Interviewer: The target is protein archease from Thermogymnomonas acidicola, with this sequence: MQILLRYEIVDHTADVAVRVFGNTYEELLANSVYAAADLFYDTANLYPVSSTIVDVEGHSVEDVFVEALSRVIYLFETTSVLYFGCDVLYLKEGWSASLELSGSPLPEGAEVRYALKAPTYHMIEISPEKGYAFLVFDV

The starting design is a 67-residue minibinder: MMGELRRLLEAEDEKGFKKVLEERRDAAERMFGDTPAGQAVLAQLDEQIEKVPQLFANYREARAAAQ

Predicted complex (target, then binder):
């Protein structure tokens, strides 16, 4: 007797979360970019060879973080450059920021650790007064 | 070098900031200027150079709000 299931629930982890340290919004933003890149590949083995200036904006500081992290993932997907360095040129309420991103292509044959798809607003917390940001990424 | 543009911005050295971007553009043109991909890089650098005055204006607003 053959019994065919119509579907099966597969339990798997589709998210990764990080706590990022810093005492200012700018420090948290730069370290969030570093953390996202470091989730892809061990950035201690990379040297920056490319840079670009990116402008981001939103109605909240959380929007600025999500937009910046989305841009890093997008640039990696479309240009193959992993941007792990971030110098916040300015960050202002209203909300907007200008960032100099720096990074490198991965070495030949490199494997990514986490293939991040997007930052999320899930449990997002940007708290320089507590010394951290909390971020969840889809994988 | 990382941080050079931020230091020029903080010093309010708009001419120096623009000059660094122009030097990057000139280097890119020498290395890639005759390819379609190189032309895209040059267009991006030209846009960054064009936005330098607005970048400095936005920085001054951000600095004033923080005081």
């Amino acid at each position: 007797m053959q019994i065919l299931l119509r579907y099966e629930i597969v339990d798997h982890t589709a998210d990764v979360a990080v706590r990022v340290f810093g005492n200012t919004y700018e420090e948290l933003l730069a370290n969030s970019v570093y953390a996202a890149a470091d989730l892809f590949y061990d950035t201690a083995n990379l040297y920056p060879v490319s840079s670009t200036i990116v402008d981001v904006e939103g109605h909240s500081v959380e929007d600025v973080f999500v937009e910046a992290l989305s841009r890093v993932i997008y640039l990696f997907e479309t240009t193959s450059v992993l941007y792990f360095g971030c110098d916040v040129l300015y960050l202002k309420e209203g909300w907007s920021a200008s960032l100099e991103l720096s990074g490198s292509p991965l070495p030949e044959g490199a494997e990514v650790r986490y293939a991040l798809k997007a930052p999320t607003y899930h449990m997002i917390e940007i708290s320089p007064e507590k010394g951290y940001a909390f971020l969840v990424f889809d994988v | 070098m990382m941080g050079e543009l931020r230091r020029l911005l903080e010093a309010e050295d708009e001419k120096g900031f623009k000059k660094v971007l122009e030097e990057r553009r000139d280097a890119a043109e020498r290395m890639f200027g005759d390819t379609p991909a190189g032309q895209a890089v040059l267009a991006q650098l030209d846009e960054q150079i064009e936005k330098v005055p607005q970048l400095f204006a936005n920085y001054r607003e951000a600095r004033a709000a923080a005081q």

Designer: All the structures and outcomes here are a structural model's predictions, plausible but unconfirmed by measurement.

Interviewer: What does L5G do, in the binder's first helix?

Designer: Computed binding goes down. Neither the starting design nor this mutant has a reliable placement on the target, so there are no contacts to compare. Glycine removes leucine's hydrophobic side chain and tends to loosen a helix, and either could contribute.

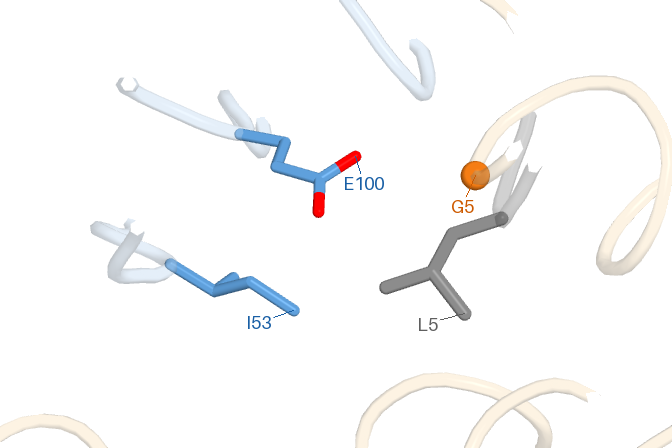
L5G near the target's Ile53 and Glu100, with the old side chain in gray, the new one in orange and target residues in blue. Dashes in these pictures mark polar contacts in a single prediction; the text counts only contacts that most of the models share.

Interviewer: And N58Q, in the third helix?

Designer: It lowers computed binding. Glutamine keeps asparagine's amide but carries it one carbon farther out. With the binder's position uncertain in both versions, I can't tie the loss to any contact.

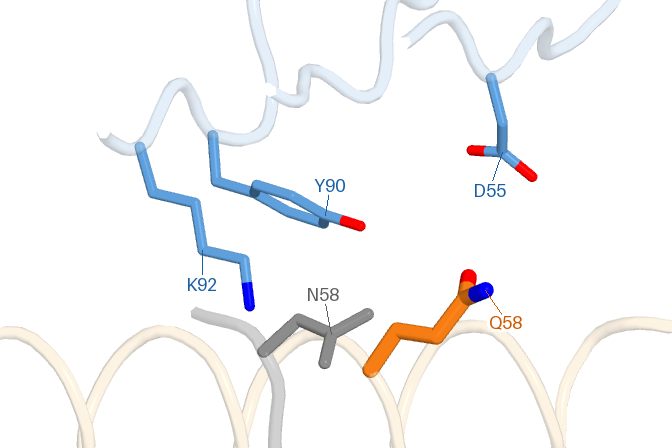
N58Q, shown with Asp55, Tyr90 and Lys92 of the target.

Interviewer: What about L55V, in the same helix?

Designer: Computed binding falls, and the placement stays unresolved. Valine is shorter than leucine and branches next to the backbone, which suits helices less well, so the cost might lie in the binder's own fold.

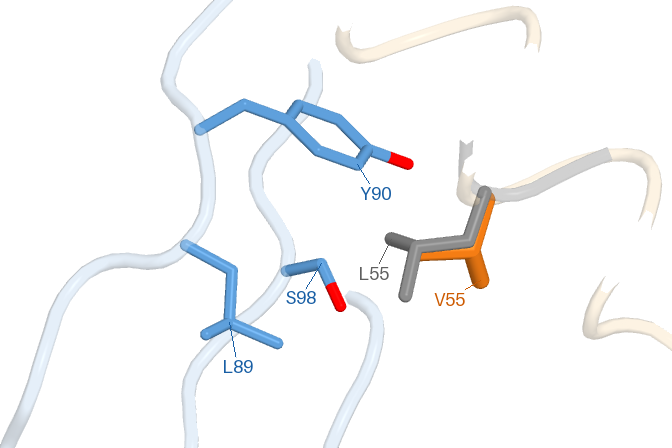
L55V alongside the target's Leu89, Tyr90 and Ser98.

Interviewer: Back in the first helix, how does R6A fare?

Designer: Its computed binding is below that of the parent sequence, which is still the starting design. Alanine is comfortable in helices, so losing arginine's length or positive charge is the likelier cause, though there is no dependable pose to check.

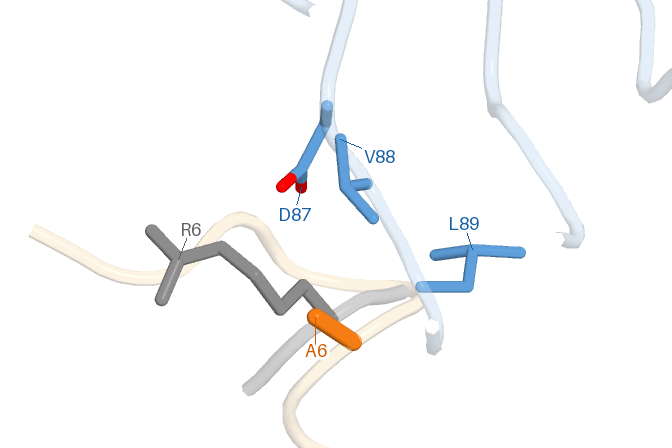
R6A with target residues Asp87, Val88 and Leu89.

Interviewer: And R6E, at the same position?

Designer: Down goes computed binding again, with the pose still uncertain. Glutamate reverses the charge where alanine removes it. Since both lose ground, I infer that arginine supplies something useful, perhaps its charge.

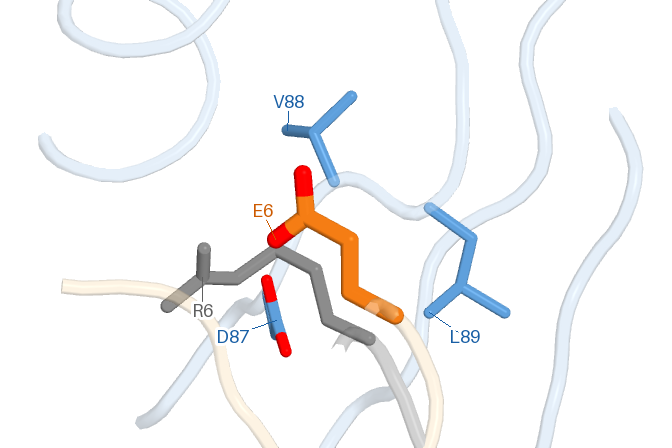
R6E beside the target's Asp87, Val88 and Leu89.

Interviewer: What happens with Q44E, in the third helix?

Designer: Computed binding holds about level, so the parent sequence stays. Glutamate is nearly the same size and shape as glutamine, but negatively charged. Neither version docks convincingly, so this is only weak evidence that the position tolerates charge.

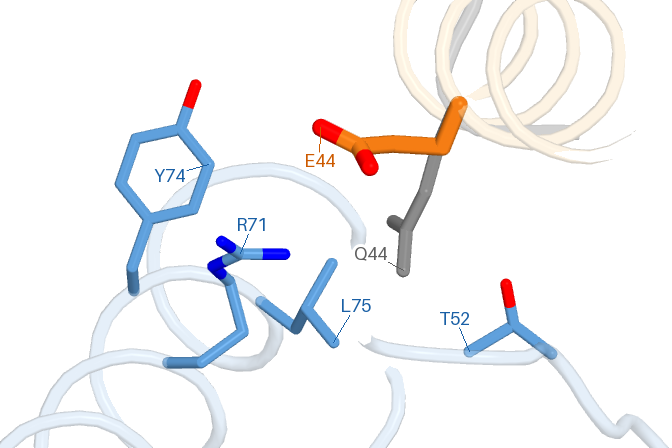
Q44E with the target's Thr52, Arg71, Tyr74 and Leu75, the old binder overlaid on the new pose.

Interviewer: How about M2Q, in the loop at the start of the chain?

Designer: There is little change in computed binding, and the mutation isn't kept. A flexible hydrophobic side chain gives way to a polar one of similar length, and the binder still has no well-defined position.

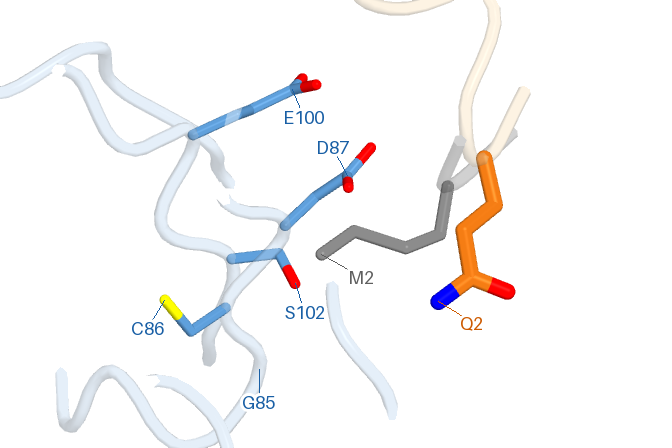
M2Q near Gly85, Asp87, Glu100 and Ser102 on the target.

Interviewer: What does F17Y do in the second helix?

Designer: It takes computed binding down. Tyrosine adds a hydroxyl to the ring, which can be costly if buried without a hydrogen-bond partner. That is only a possibility, since neither pose can be trusted.

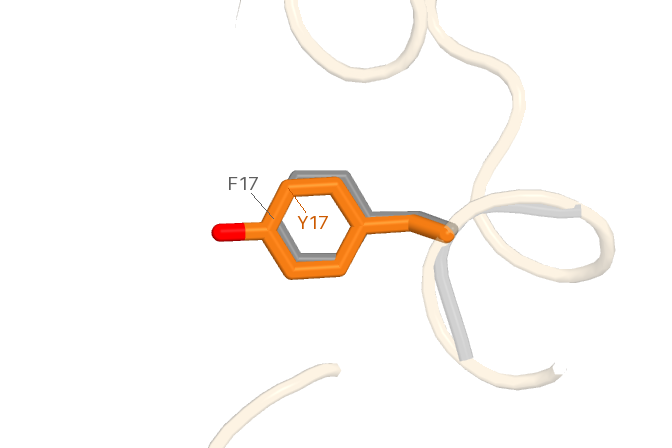
F17Y with the old binder superimposed on the new pose and no target residue near enough to draw.

Interviewer: And L9Y, in the first helix?

Designer: Computed binding drops. A large, flat ring with a polar tip replaces leucine's compact branched side chain. The placement remains doubtful, so I can't point to a particular clash.

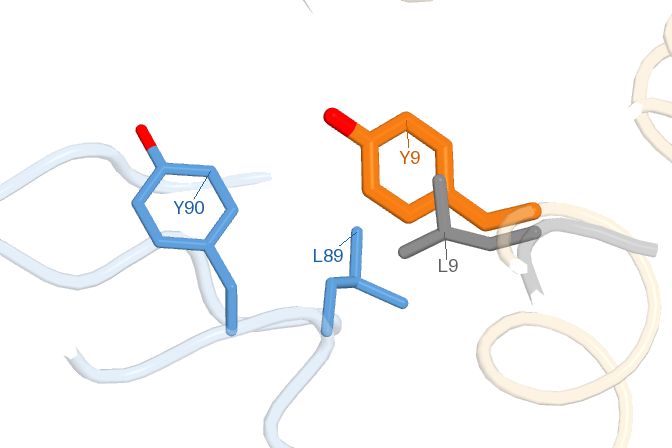
L9Y next to the target's Leu89 and Tyr90.

Interviewer: What comes of N58E, in the third helix?

Designer: The mutant has lower computed binding, and no reliable contacts explain why. Glutamate and glutamine are both longer than asparagine, and both do worse here, which suggests that length matters more than charge.

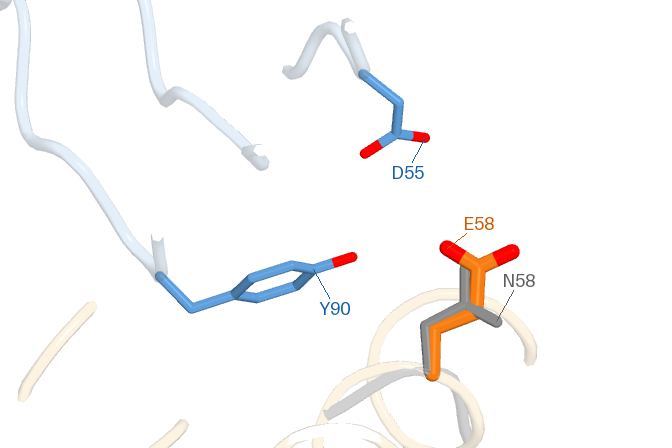
N58E with the target's Asp55 and Tyr90, the old binder aligned to the new pose.

Interviewer: And if the first helix carries L9A?

Designer: Computed binding goes down, again without a settled pose. The smaller alanine and the bulkier tyrosine both fall short, so the binder's position 9 seems to prefer leucine's size and shape.

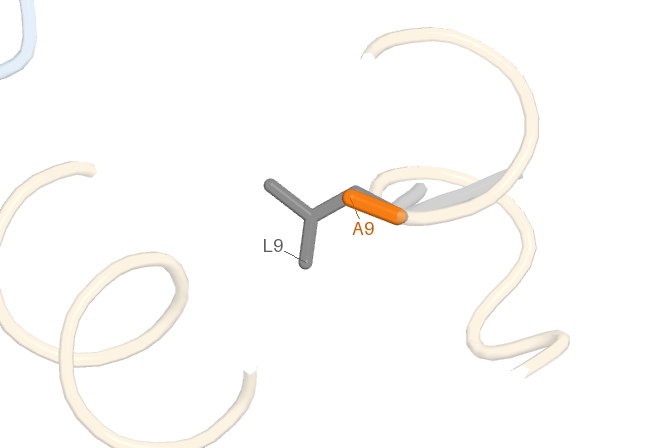
L9A with the old binder overlaid on the new pose and no target residue within drawing range.

Interviewer: What about R24Q, in the second helix?

Designer: Computed binding goes up sharply, and this mutant becomes the parent sequence. The binder now takes a well-defined place on the target. Yet Gln24 only grazes the target's strand residues Ser51 and Glu100, so its own contacts don't explain the gain. Perhaps the long, charged arginine obstructs this arrangement or affects how the binder's helices sit together, and the shorter, neutral glutamine relieves that.

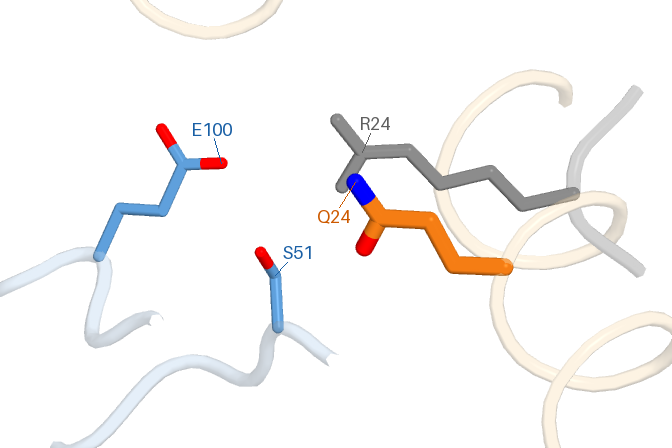
R24Q with Ser51 and Glu100 of the target.

Interviewer: With Gln24 in place, what does L45R do in the third helix?

Designer: Computed binding declines, so Leu45 stays. Leucine rests against the target's Thr52. Arginine keeps that contact and adds hydrogen bonds to Thr52 and the backbone of Ser51. Elsewhere, the binder's Phe17 meets the target's Leu89, its Met31 meets Ser50, and its Gln24 hydrogen-bonds to Glu100.

But the binder's Phe32 loses the target's Ser50 and Pro105, and its Ala37 comes away from Thr79. I infer that accommodating arginine shifts the binder, and that the lost packing outweighs the new contacts.

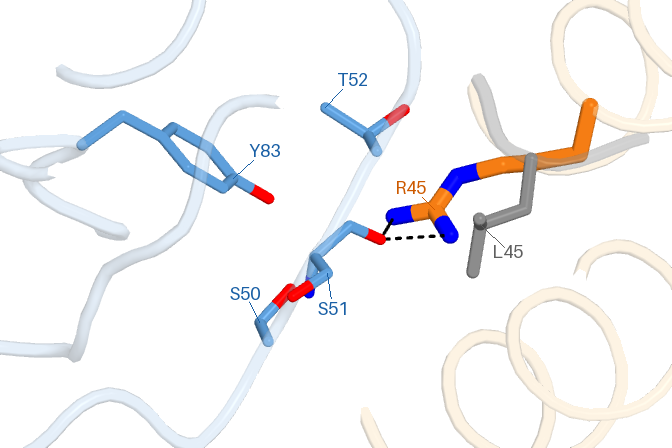
L45R among the target's Ser50, Ser51, Thr52 and Tyr83.

Interviewer: How does A62S fare, toward the end of that helix?

Designer: Computed binding is essentially unchanged, and the parent sequence keeps alanine. Ala62 lies against the target's Tyr90 and Lys92, while serine touches only Lys92. The Tyr90 contact from this position apparently counts for little, and the hydroxyl brings no evident benefit.

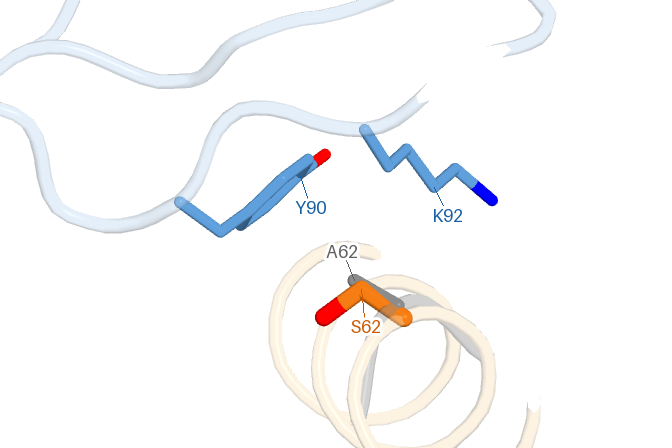
A62S beside Tyr90 and Lys92 on the target.

Interviewer: What is the result of Q44A?

Designer: A large drop in computed binding. The binder's Gln44 lies against the target's Thr52 and Leu75, bridging a strand and a helix, and hydrogen-bonds to the backbone of Ile53. Alanine just brushes Thr52. Reach is probably what is missing, which also fits the similarly sized glutamate making little difference, although that was before the binder had a clear pose.

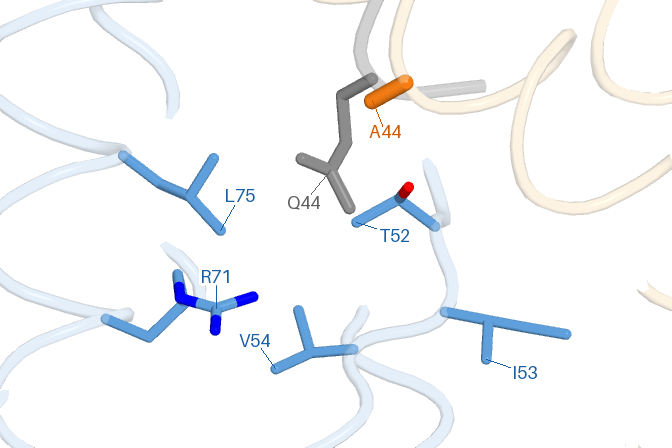
Q44A with the target's Thr52, Ile53, Val54, Arg71 and Leu75.

Interviewer: And V41P, roughly a helical turn earlier?

Designer: Computed binding falls steeply. The binder's Val41 sits against Thr79 in a target helix, whereas the proline mutant has no reliable placement at all. Proline lacks the backbone hydrogen that helical bonding needs, so it may distort the third helix and disturb much more than this contact.

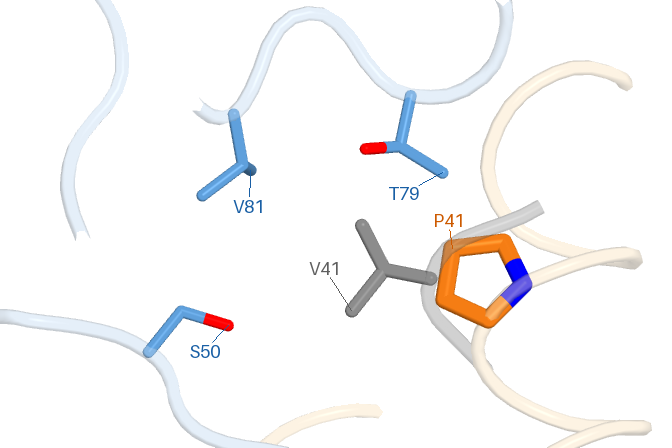
V41P near target residues Ser50, Thr79 and Val81.

Interviewer: What does Q48N do, farther along the third helix?

Designer: It raises computed binding and is carried forward. The binder's Gln48 simply rests on the target's Ile53. Asparagine keeps that contact and hydrogen-bonds to both Thr52 and the Ile53 backbone. The shorter side chain seems to put its amide at a better distance from the strand.

There is a trade: the binder's Gln44 and Leu45 no longer pack against Thr52, and Gln44 gives up its hydrogen bond to Ile53. Asn48 appears to take over that part of the interface.

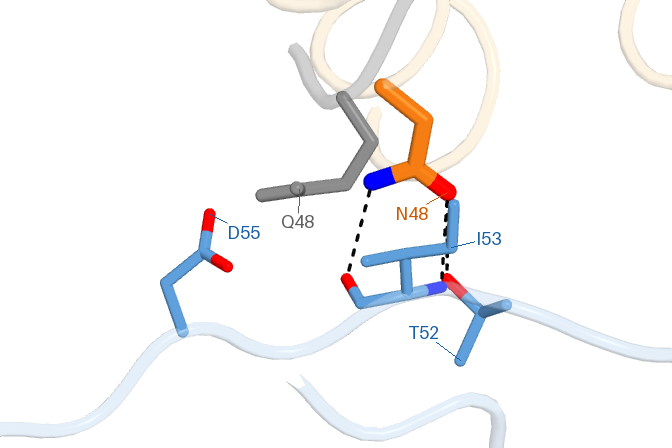
Q48N with the target's Thr52, Ile53 and Asp55.

Interviewer: Which design is best overall?

Designer: The one carrying R24Q+Q48N. Its computed binding is far above the starting design's, and its interface is predicted with confidence. Its sequence is: MMGELRRLLEAEDEKGFKKVLEEQRDAAERMFGDTPAGQAVLAQLDENIEKVPQLFANYREARAAAQ

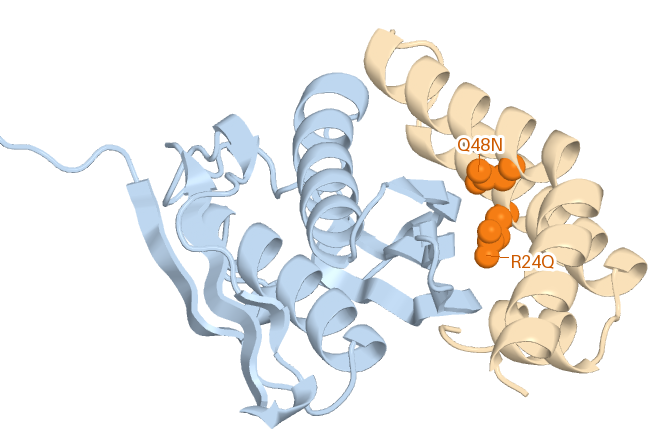
The whole final complex, with the target in pale blue, the binder in pale orange and the side chains that differ from the start as orange spheres.

Interviewer: So what does this target want from a binder?

Designer: The predictions favor hydrophobic packing across its strands, with well-placed polar groups. The target's Ile53 is central: the binder's Leu5, Phe17 and Leu21 gather on it, while Asn48 hydrogen-bonds to its backbone and to Thr52. The binder's Leu9 covers the target's Leu89, and its Arg6 packs there too while forming a salt bridge with Asp87. These contacts may be why those positions are sensitive, though the mutations at 5, 6, 9 and 17 all come before a clear pose.

On the target's helical side, the predictions favor a side chain as long as Gln44 to reach Leu75, with the compact Ala37 and Val41 against Thr79. Nearby, the binder's Met31 meets Val49, and its Phe32 ring lies against Ser50, Val81 and Pro105. Toward the binder's far end, Asn58, Tyr59 and Ala62 rest on the target's Tyr90, and Glu61 pairs with Lys92, though these contacts are not all individually tested.

Interviewer: And what should a designer avoid?

Designer: On the binder, the predictions argue most strongly against arginine at 24, proline at 41 and cutting 44 back to alanine. They also favor keeping Arg6 and Phe17, the leucines at 5, 9, 45 and 55, and short amides at 48 and 58. Extra hydrogen bonds go with higher computed binding at 48 but lower at 45, so each is best weighed against the packing it displaces.